Q: Which surface of the target, a DUF6924 domain-containing protein from unclassified Chloroflexota, does this nanobody cover? Both chains are numbered sequentially from their first residue.
Target sequence: MDDINSNDATPVIRTDFTDEVTWKKIQRDVAAINIMGFSANVRFIDERQYSGLTGQELLQRIPGLNEYGCVFVADATAMSTVEHHLLVLDPYDPKGKTFRVIPSEAWGVENNLSLANMDYYEFADSADPDGVFRGFK
Starting nanobody: QVQLVESGGGLVQAGGSLRLSCAASGITDAIKRNGWYRQAPGKERELVAGIGVGDGRTYYADSVKGRFTISRDNAKNTVYLQMNSLKPEDTAVYYCAAKVVIRKLKEYWGQGTQVTVSS

Computed backbone of the complex, before any changes:
């Protein structure tokens, strides 16, 4: 049994397995401590059974994700784009609007949603017109 | 553990008002944010309004902006949803929710209260 919910760290779930080098770069960039001393408290899930799944499929298939403030997905878009932006899921409104985040800003999304200091929609509404959150303006 | 009990639902004519209440009991000091959701028959549950316990910041879905007001009485651990200018499309079961953080975030839900708006 894969008990993702047994860990307090926010999941980053890999769904694209075609580029191991990029995956390792994403892991470093998401977990990096920024200049202000903050970092995302995350756990990387590298299991081929999740290959190609959408965010909604992940929320349906993996029990216990609804116990996190958000979930990150390193999907094909994260692997293939220059900025490697990750999909951000709201487990409390799983069919609602989603947004993406660049790895260097994942700390703010993760910290604030995990502590319920902010809600998902505050970040979603602050994403750039392309749906990518690159920090508050 | 947190328990949430909604009240105040009922039948009202279009244009009317209702005030929903959600009383929290249990480990209420750990509640960080409250929300009201609704689910109409055959539709997905949607977030209607939210409020932060500490900062008092509010959120409203576009469909209810200007008509609904969320508020919280911290001393009573009670969250309210004042619903004015009600429309038939507001008919739904309304659920109170609380996001609680002790070691990890958990969300608690009430049983729901029916709001029916007749034309």
């Amino acid at each position: 049994m894969d008990d993702i919910n047994s860990n307090d760290a926010t999941p980053v779930i890999r769904t694209d397995f075609t580029d191991e080098v990029t995956w390792k770069k994403i892991q470093r960039d998401v977990a990096a401590i920024n200049i202000m001393g903050f970092s995302a408290n995350v756990r990387f899930i590298d299991e081929r059974q999740y290959s190609g799944l959408t965010g909604q499929e992940l929320l349906q298939r993996i029990p216990g994700l609804n116990e996190y403030g958000c979930v990150f997905v390193a999907d094909a878009t994260a692997m293939s784009t220059v900025e490697h932006h990750l999909l951000v899921l709201d487990p409390y409104d799983p069919k609602g609007k989603t947004f993406r985040v660049i790895p260097s800003e994942a700390w703010g999304v993760e910290n604030n949603l995990s502590l319920a200091n902010m809600d998902y929609y505050e970040f979603a509404d602050s994403a750039d017109p392309d749906g990518v959150f690159r920090g508050f303006k | 553990q947190v328990q949430l009990v909604e009240s105040g639902g009922g039948l009202v004519q279009a244009g009317g008002s209702l005030r929903l209440s959600c009383a929290a009991s249990g480990i209420t000091d750990a509640i960080k944010r409250n929300g009201w959701y609704r689910q109409a028959p055959g539709k997905e549950r949607e977030l209607v309004a939210g409020i932060g316990v500490g900062d008092g910041r509010t959120y409203y879905a576009d469909s209810v902006k200007g008509r609904f007001t969320i508020s919280r009485d911290n001393a009573k651990n009670t969250v309210y949803l004042q619903m004015n200018s009600l429309k038939p499309e507001d008919t739904a079961v309304y659920y109170c929710a609380a996001k609680v953080v002790i070691r990890k975030l958990k969300e608690y839900w009430g049983q729901g209260t029916q709001v029916t708006v007749s034309s």

A: It covers a patch built from a helix around the target's L113 to L115, the loop from A116 to D119, the helical residues Y121 and E122, and a neighbouring loop at Y92 and K95. The patch mixes greasy, aromatic and acidic character. In the starting model, the binder's first loop (CDR1) sends R33 to D119, its second (CDR2) sends R57 to E122, and its third (CDR3) lays V101 against L115 and L105 against Y92. No laboratory measurements stand behind any of this: structures and binding effects alike are computational predictions.

Q: Start with R33->V in CDR1. The binder's R33 touches the target's A116, M118 and D119 and forms a salt bridge with D119. Does this replacement reduce the binder's affinity for the target?

A: Yes, predicted affinity seems to decrease, and by a large margin, so the starting design remains the incumbent. The model doesn't settle on a trustworthy placement for this mutant, so V33's contacts can't be read. A likely reason is lost charge: valine is smaller and neutral, and cannot pair with the acidic D119.

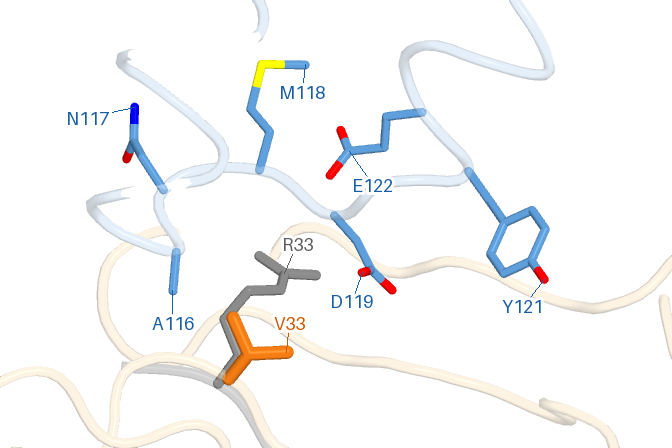
Close-up of R33->V, with the old side chain in gray, the new one in orange and the target's residues, including A116, M118, D119 and E122, in blue. These views use one predicted model apiece and draw its polar contacts as dashes; only those that persist from model to model count as bonds in the text.

Q: Now L105->R in CDR3. The binder's L105 rests against the target's Y92. Classify the mutant as affinity-enhancing, affinity-reducing or neutral toward the target.

A: Affinity-reducing, by prediction, and plainly so; the incumbent stands. R105 actually gains contacts. It touches the target's G69, Y92 and S114, its side chain hydrogen-bonds to the backbone of L113, and its own backbone hydrogen-bonds to Y92. Elsewhere, the binder's Y59 loses its contact with Y121. The longer contact list doesn't explain the loss, though a charged side chain may simply suit this spot less well than a greasy one.

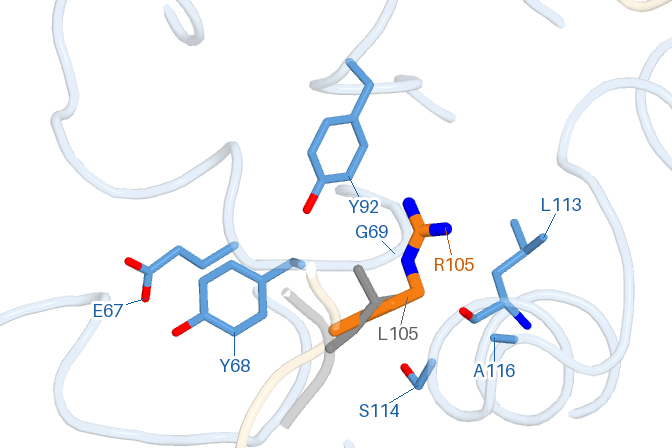
Close-up of L105->R beside the target's G69, Y92, L113 and S114.

Q: Next, R57->Y in CDR2. The binder's R57 forms a salt bridge with the target's E122. Is binding to the target preserved, improved or reduced following this replacement?

A: Improved, according to the prediction, and clearly. The mutant becomes the incumbent, so Y57 is carried forward. Y57 gives up the salt bridge but lies against the target's Y121 and E122 and hydrogen-bonds to D125. In CDR1, the side chains of K32 and R33 also pick up hydrogen bonds to the backbone of L115 and A116 respectively. The gain probably reflects tyrosine's broad aromatic ring combined with a hydroxyl that can still meet polar neighbours.

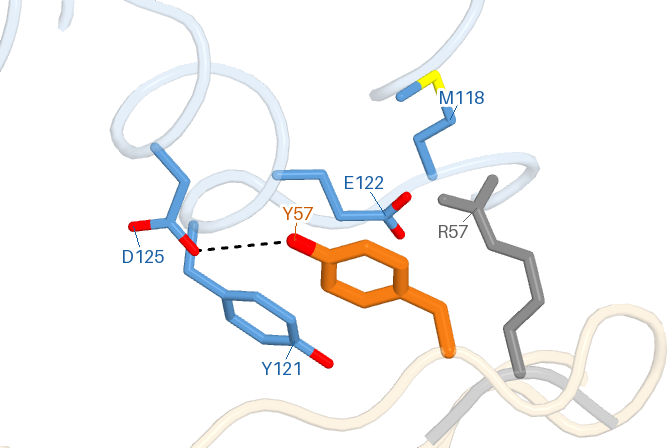
Close-up of R57->Y beside the target's M118, Y121, E122 and D125.

Q: Take A30->N in CDR1. The binder's A30 makes no steady contact with the target. So if I introduce it, does binding go down?

A: No, it is predicted to hold about steady, and the incumbent stays. N30 finds no steady target contact either. The one listed change is distant: the binder's K104 loses a salt bridge with the target's D8. An unchanged result fits a position that seems to sit outside the working interface.

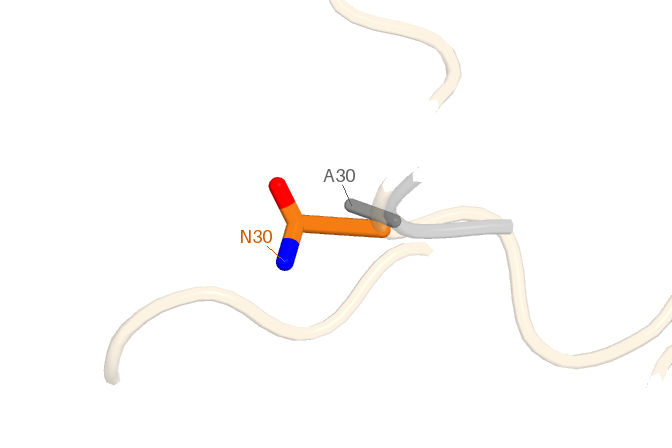
Close-up of A30->N, with no target residue near enough to be drawn.

Q: Back to CDR3 with L105->V. In the incumbent, the binder's L105 touches the target's Y92 and A116. How would binding to the target shift if the binder took on this replacement?

A: It would probably weaken, by a plain margin, so L105 is kept. V105 still reaches Y92 but touches S114 instead of A116. Around it, the binder's K104 trades its salt bridge with D8 for a contact with Y68 and a hydrogen bond to the backbone of N5. Valine is greasy like leucine but shorter, so it probably fills the space less well.

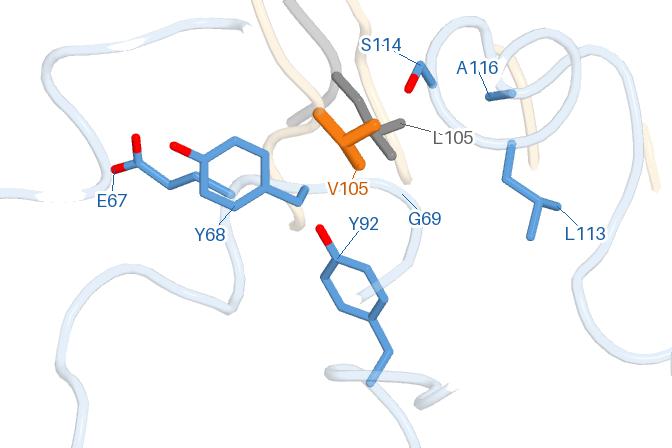
Close-up of L105->V beside the target's Y92, S114 and A116.

Q: Same position, L105->P. The binder's L105 again starts out against the target's Y92 and A116. Does the replacement reduce affinity for the target?

A: Yes, the prediction is a plain decrease, and the incumbent is unchanged. P105 touches the target's Y68 and S114, and its backbone hydrogen-bonds to Y92. Further off, the binder's K32 loses its contact with A116 and its hydrogen bonds to N117 and the backbone of L115. Proline is compact and rigid, so it probably can't replace leucine's greasy reach, and the disturbance in CDR1 may add to the cost.

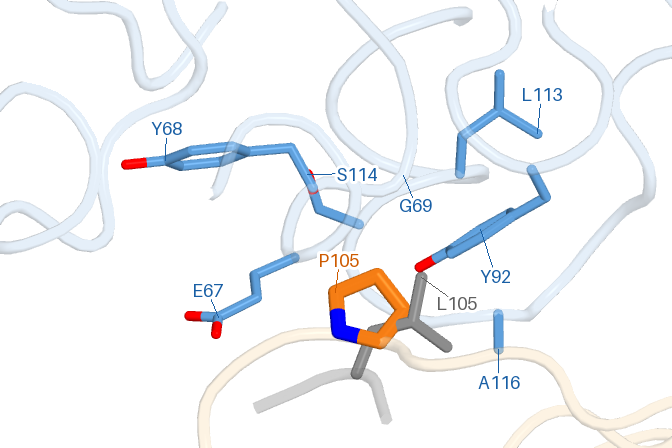
Close-up of L105->P beside the target's Y68, Y92, S114 and A116.

Q: In CDR2, consider G54->R. The binder's G54 has no steady contact with the target. Classify this mutant as affinity-enhancing, affinity-reducing or neutral.

A: Affinity-enhancing, on the model's reckoning, and plainly. It becomes the incumbent, now carrying Y57 and R54. Yet R54 makes no steady target contact itself. Nearby, Y57 moves from Y121 to D119, and R33 gains a side-chain hydrogen bond to the backbone of M118, while K99 and K104 lose salt bridges with D119 and D8. These contacts don't settle why binding should improve. One tentative inference is that an added positive charge is welcome near a patch holding D119, E122 and D125.

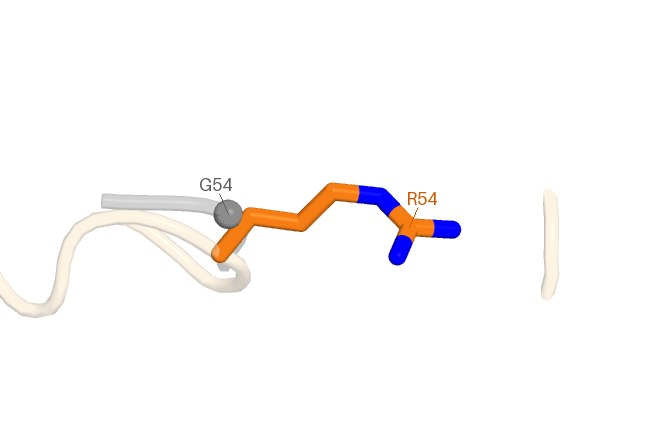
Close-up of G54->R, with no target residue near enough to be drawn.

Q: Then Y57->N. In the incumbent, the binder's Y57 touches the target's D119 and E122 and hydrogen-bonds to D125. Is binding preserved, improved or reduced?

A: Reduced, the model predicts, and heavily; Y57 stays. N57 has no steady contact with the target. R33 gains a salt bridge with D119, but K32 loses its contact with A116 and its hydrogen bond to the backbone of L115. Asparagine is polar but small and has no ring, so it probably leaves the space tyrosine occupied largely empty.

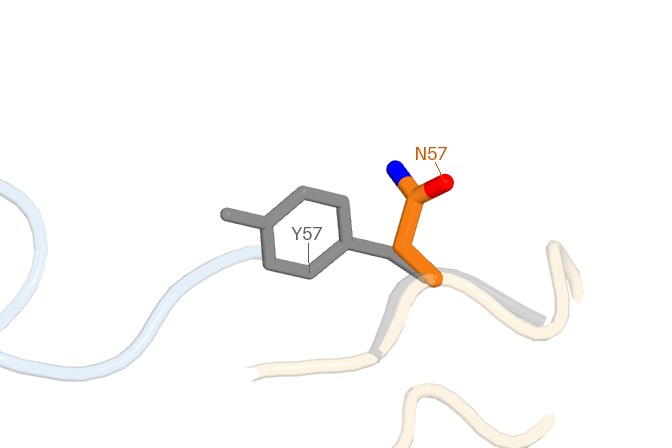
Close-up of Y57->N, with the old binder laid onto the new pose and no target residue near enough to be drawn.

Q: Now E107->M, late in CDR3. The binder's E107 lies against the target's Y92. So if I make this replacement, does binding go down?

A: No, it is predicted to go up, by a plain margin. The mutant becomes the incumbent, which now holds Y57, R54 and M107. M107 touches the same residue, Y92, and the only other listed change is the loss of a hydrogen bond from the binder's Y37 to that residue's backbone. With the partner unchanged, the likely difference is character: a greasy, flexible side chain probably suits an aromatic ring better than a negatively charged one.

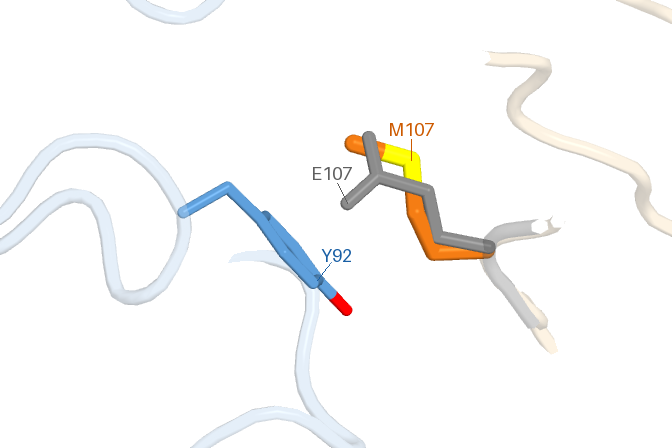
Close-up of E107->M beside the target's Y92.

Q: Try Y57->S. In the incumbent, the binder's Y57 touches the target's D119 and E122, and its side chain hydrogen-bonds to the backbone of E122. How would binding shift?

A: It would likely weaken, and by a lot in the prediction, so the incumbent holds. S57 makes no steady target contact. K99 gains a salt bridge with D119, but K32 and R33 lose side-chain hydrogen bonds to the target's 115 to 117 stretch. Serine keeps a hydroxyl yet lacks the ring, which suggests that the hydroxyl alone is not enough here.

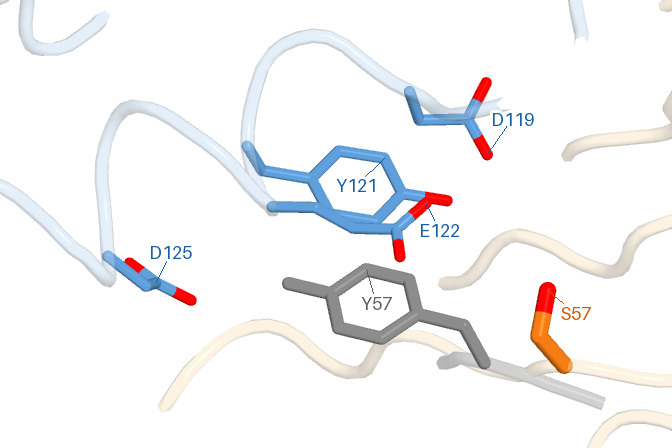
Close-up of Y57->S beside the target's D119, Y121, E122 and D125.

Q: Return to CDR1 with R33->F. The binder's R33 now touches the target's A116, M118 and D119, hydrogen-bonds to the backbone of A116, N117 and M118, and forms a salt bridge with E122. Does the replacement reduce affinity?

A: Yes, predicted affinity drops sharply, and R33 is retained. F33 touches only D119. K32 also loses its hydrogen bonds to N117 and the backbone of L115, and Y57 its contact with D119. Phenylalanine is bulky, but it has neither the charge nor the hydrogen-bonding groups that arginine brings, which probably explains much of the loss.

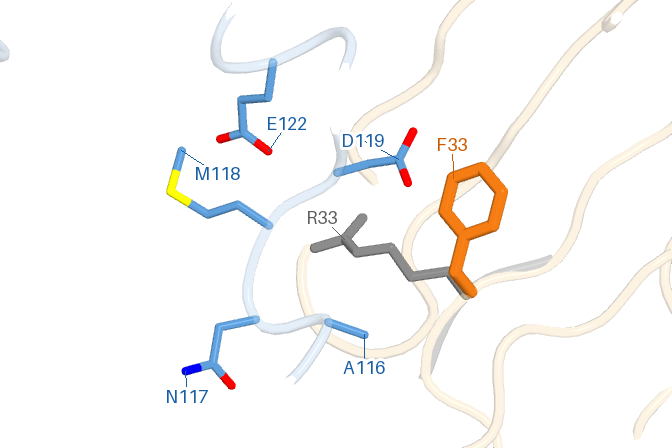
Close-up of R33->F beside the target's A116, N117, M118, D119 and E122.

Q: What about R33->K, which keeps the positive charge? The binder's R33 has the same contacts as before. Classify the mutant: enhancing, reducing or neutral.

A: Affinity-reducing by prediction, plainly though not drastically, so the incumbent stays. K33 keeps the salt bridge with E122 and touches A116 and M118, but loses the hydrogen bonds to the target's backbone. K32 loses hydrogen bonds as well. The charge probably helps, but lysine has fewer hydrogen-bonding groups than arginine to offer this loop.

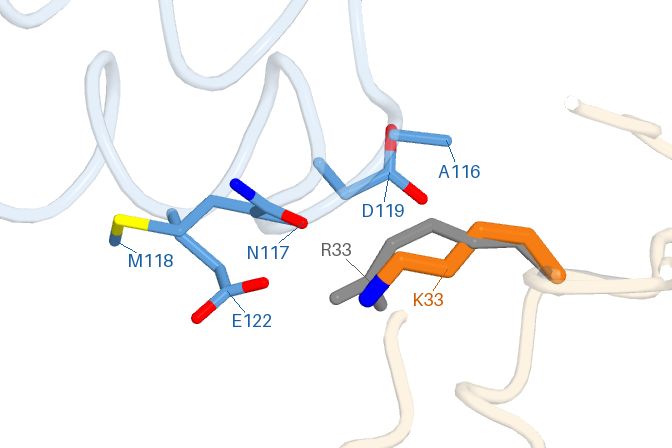
Close-up of R33->K beside the target's A116, N117, M118, D119 and E122.

Q: And Y57->R, which restores the starting residue in the present background? The binder's Y57 touches the target's D119 and E122 and hydrogen-bonds to the backbone of E122. Is binding preserved, improved or reduced?

A: Reduced, in the model's estimate, by a plain margin; Y57 remains. R57 touches E122 and forms a salt bridge with it, but no longer reaches D119. Elsewhere, R33 loses its hydrogen bond to the backbone of M118, and K104 its salt bridge with E67. Charge pairing with E122 seems a partial substitute for tyrosine's aromatic surface.

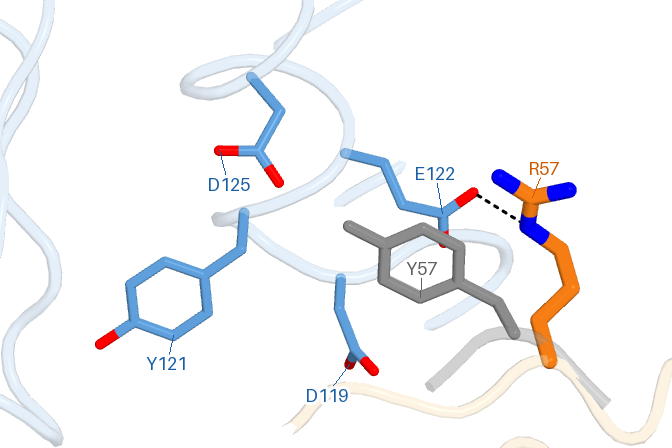
Close-up of Y57->R beside the target's D119, Y121, E122 and D125.

Q: In CDR3, K104->L. The binder's K104 touches the target's D8 and forms a salt bridge with E67. So does binding go down with this one?

A: No, it is predicted to hold about steady, and the incumbent is unchanged. L104 still touches D8 but cannot form the salt bridge. That suggests the charge pair with E67 adds little overall, perhaps because leucine's greasy surface makes up for it.

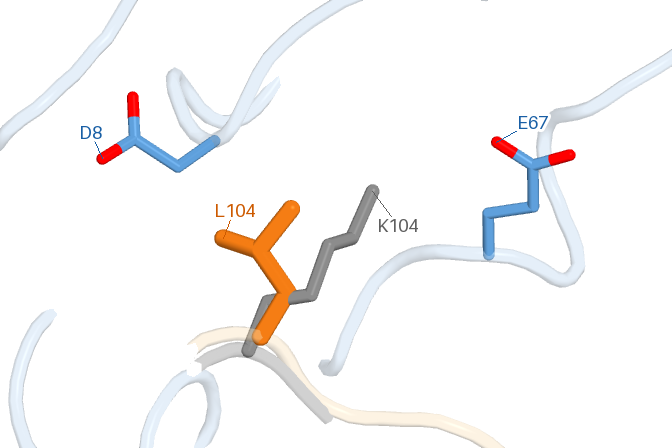
Close-up of K104->L beside the target's D8 and E67.

Q: Next, V101->Q in CDR3. The binder's V101 rests against the target's L115. How would binding shift with this replacement?

A: It would probably weaken, by a plain margin, and V101 is kept. Q101 still touches L115, so the contact list alone doesn't explain the drop. The likely reason is polarity: glutamine's amide is a poorer match for a leucine than valine's greasy surface.

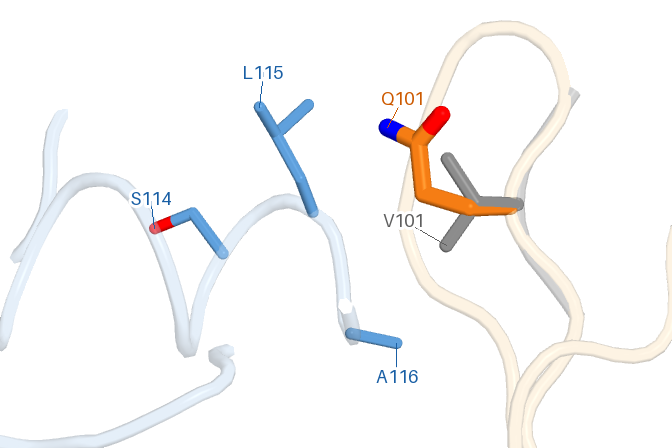
Close-up of V101->Q beside the target's S114, L115 and A116.

Q: Finally, L105->M. The binder's L105 touches the target's Y92. Does this replacement reduce affinity?

A: No, predicted affinity seems about steady, so the incumbent keeps L105. M105 touches Y92 and A116, and its backbone hydrogen-bonds with that of S114. Against that, K99 loses its contact with Y92 and K104 its salt bridge with E67. Methionine is greasy and similar in size to leucine, which probably explains why it is tolerated.

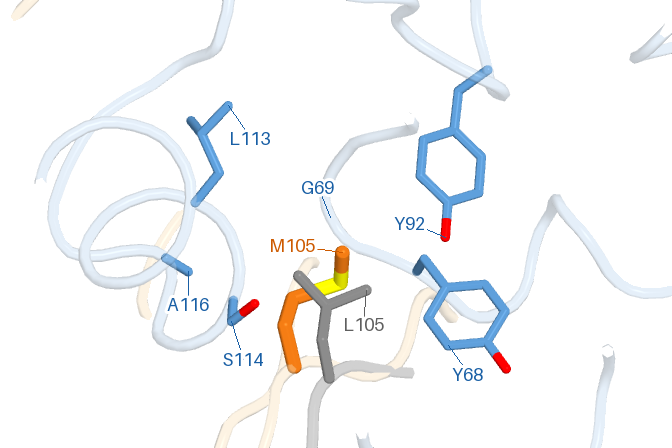
Close-up of L105->M beside the target's Y92, S114 and A116.

Q: Which design stands as the overall best, then?

A: The incumbent with R57->Y, G54->R and E107->M, which is predicted to bind far more strongly than the starting nanobody. Whether it binds in reality is unknown.
Best design: QVQLVESGGGLVQAGGSLRLSCAASGITDAIKRNGWYRQAPGKERELVAGIGVRDGYTYYADSVKGRFTISRDNAKNTVYLQMNSLKPEDTAVYYCAAKVVIRKLKMYWGQGTQVTVSS

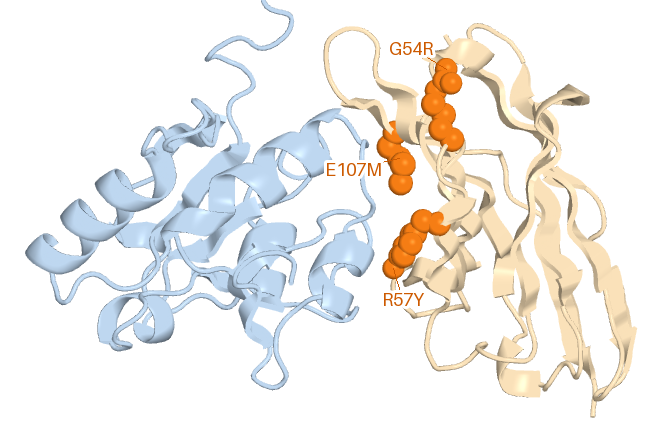
The whole complex, with the target in pale blue, the binder in pale orange and the side chains changed from the start, at positions 54, 57 and 107, as orange spheres.

Q: What does this target want from a binder?

A: The predictions favor three anchors. At binder position 33, they favor arginine, which pairs with the target's acidic residues and hydrogen-bonds to the backbone of the 116 to 118 loop. Lysine is a weaker stand-in, and the neutral valine and phenylalanine fare much worse. At position 57, they favor tyrosine beside D119 and E122. Arginine falls short there, and small polar residues such as asparagine and serine cost far more.

The third anchor is the greasy face of CDR3. Position 105 favors leucine or methionine near Y92, over the shorter valine, the rigid proline or the charged arginine. Position 101 favors valine over glutamine against L115, and position 107 favors methionine over glutamate against Y92.

Some lessons are looser. Arginine at 54 is favored over glycine, but without a direct contact to explain it. Positions 30 and 104 tolerate the one replacement tried at each, so they look like freer places to vary. What the predictions advise against is removing the positive charge at 33, shrinking the side chain at 57, or putting polar or charged groups where CDR3 meets L115 and Y92.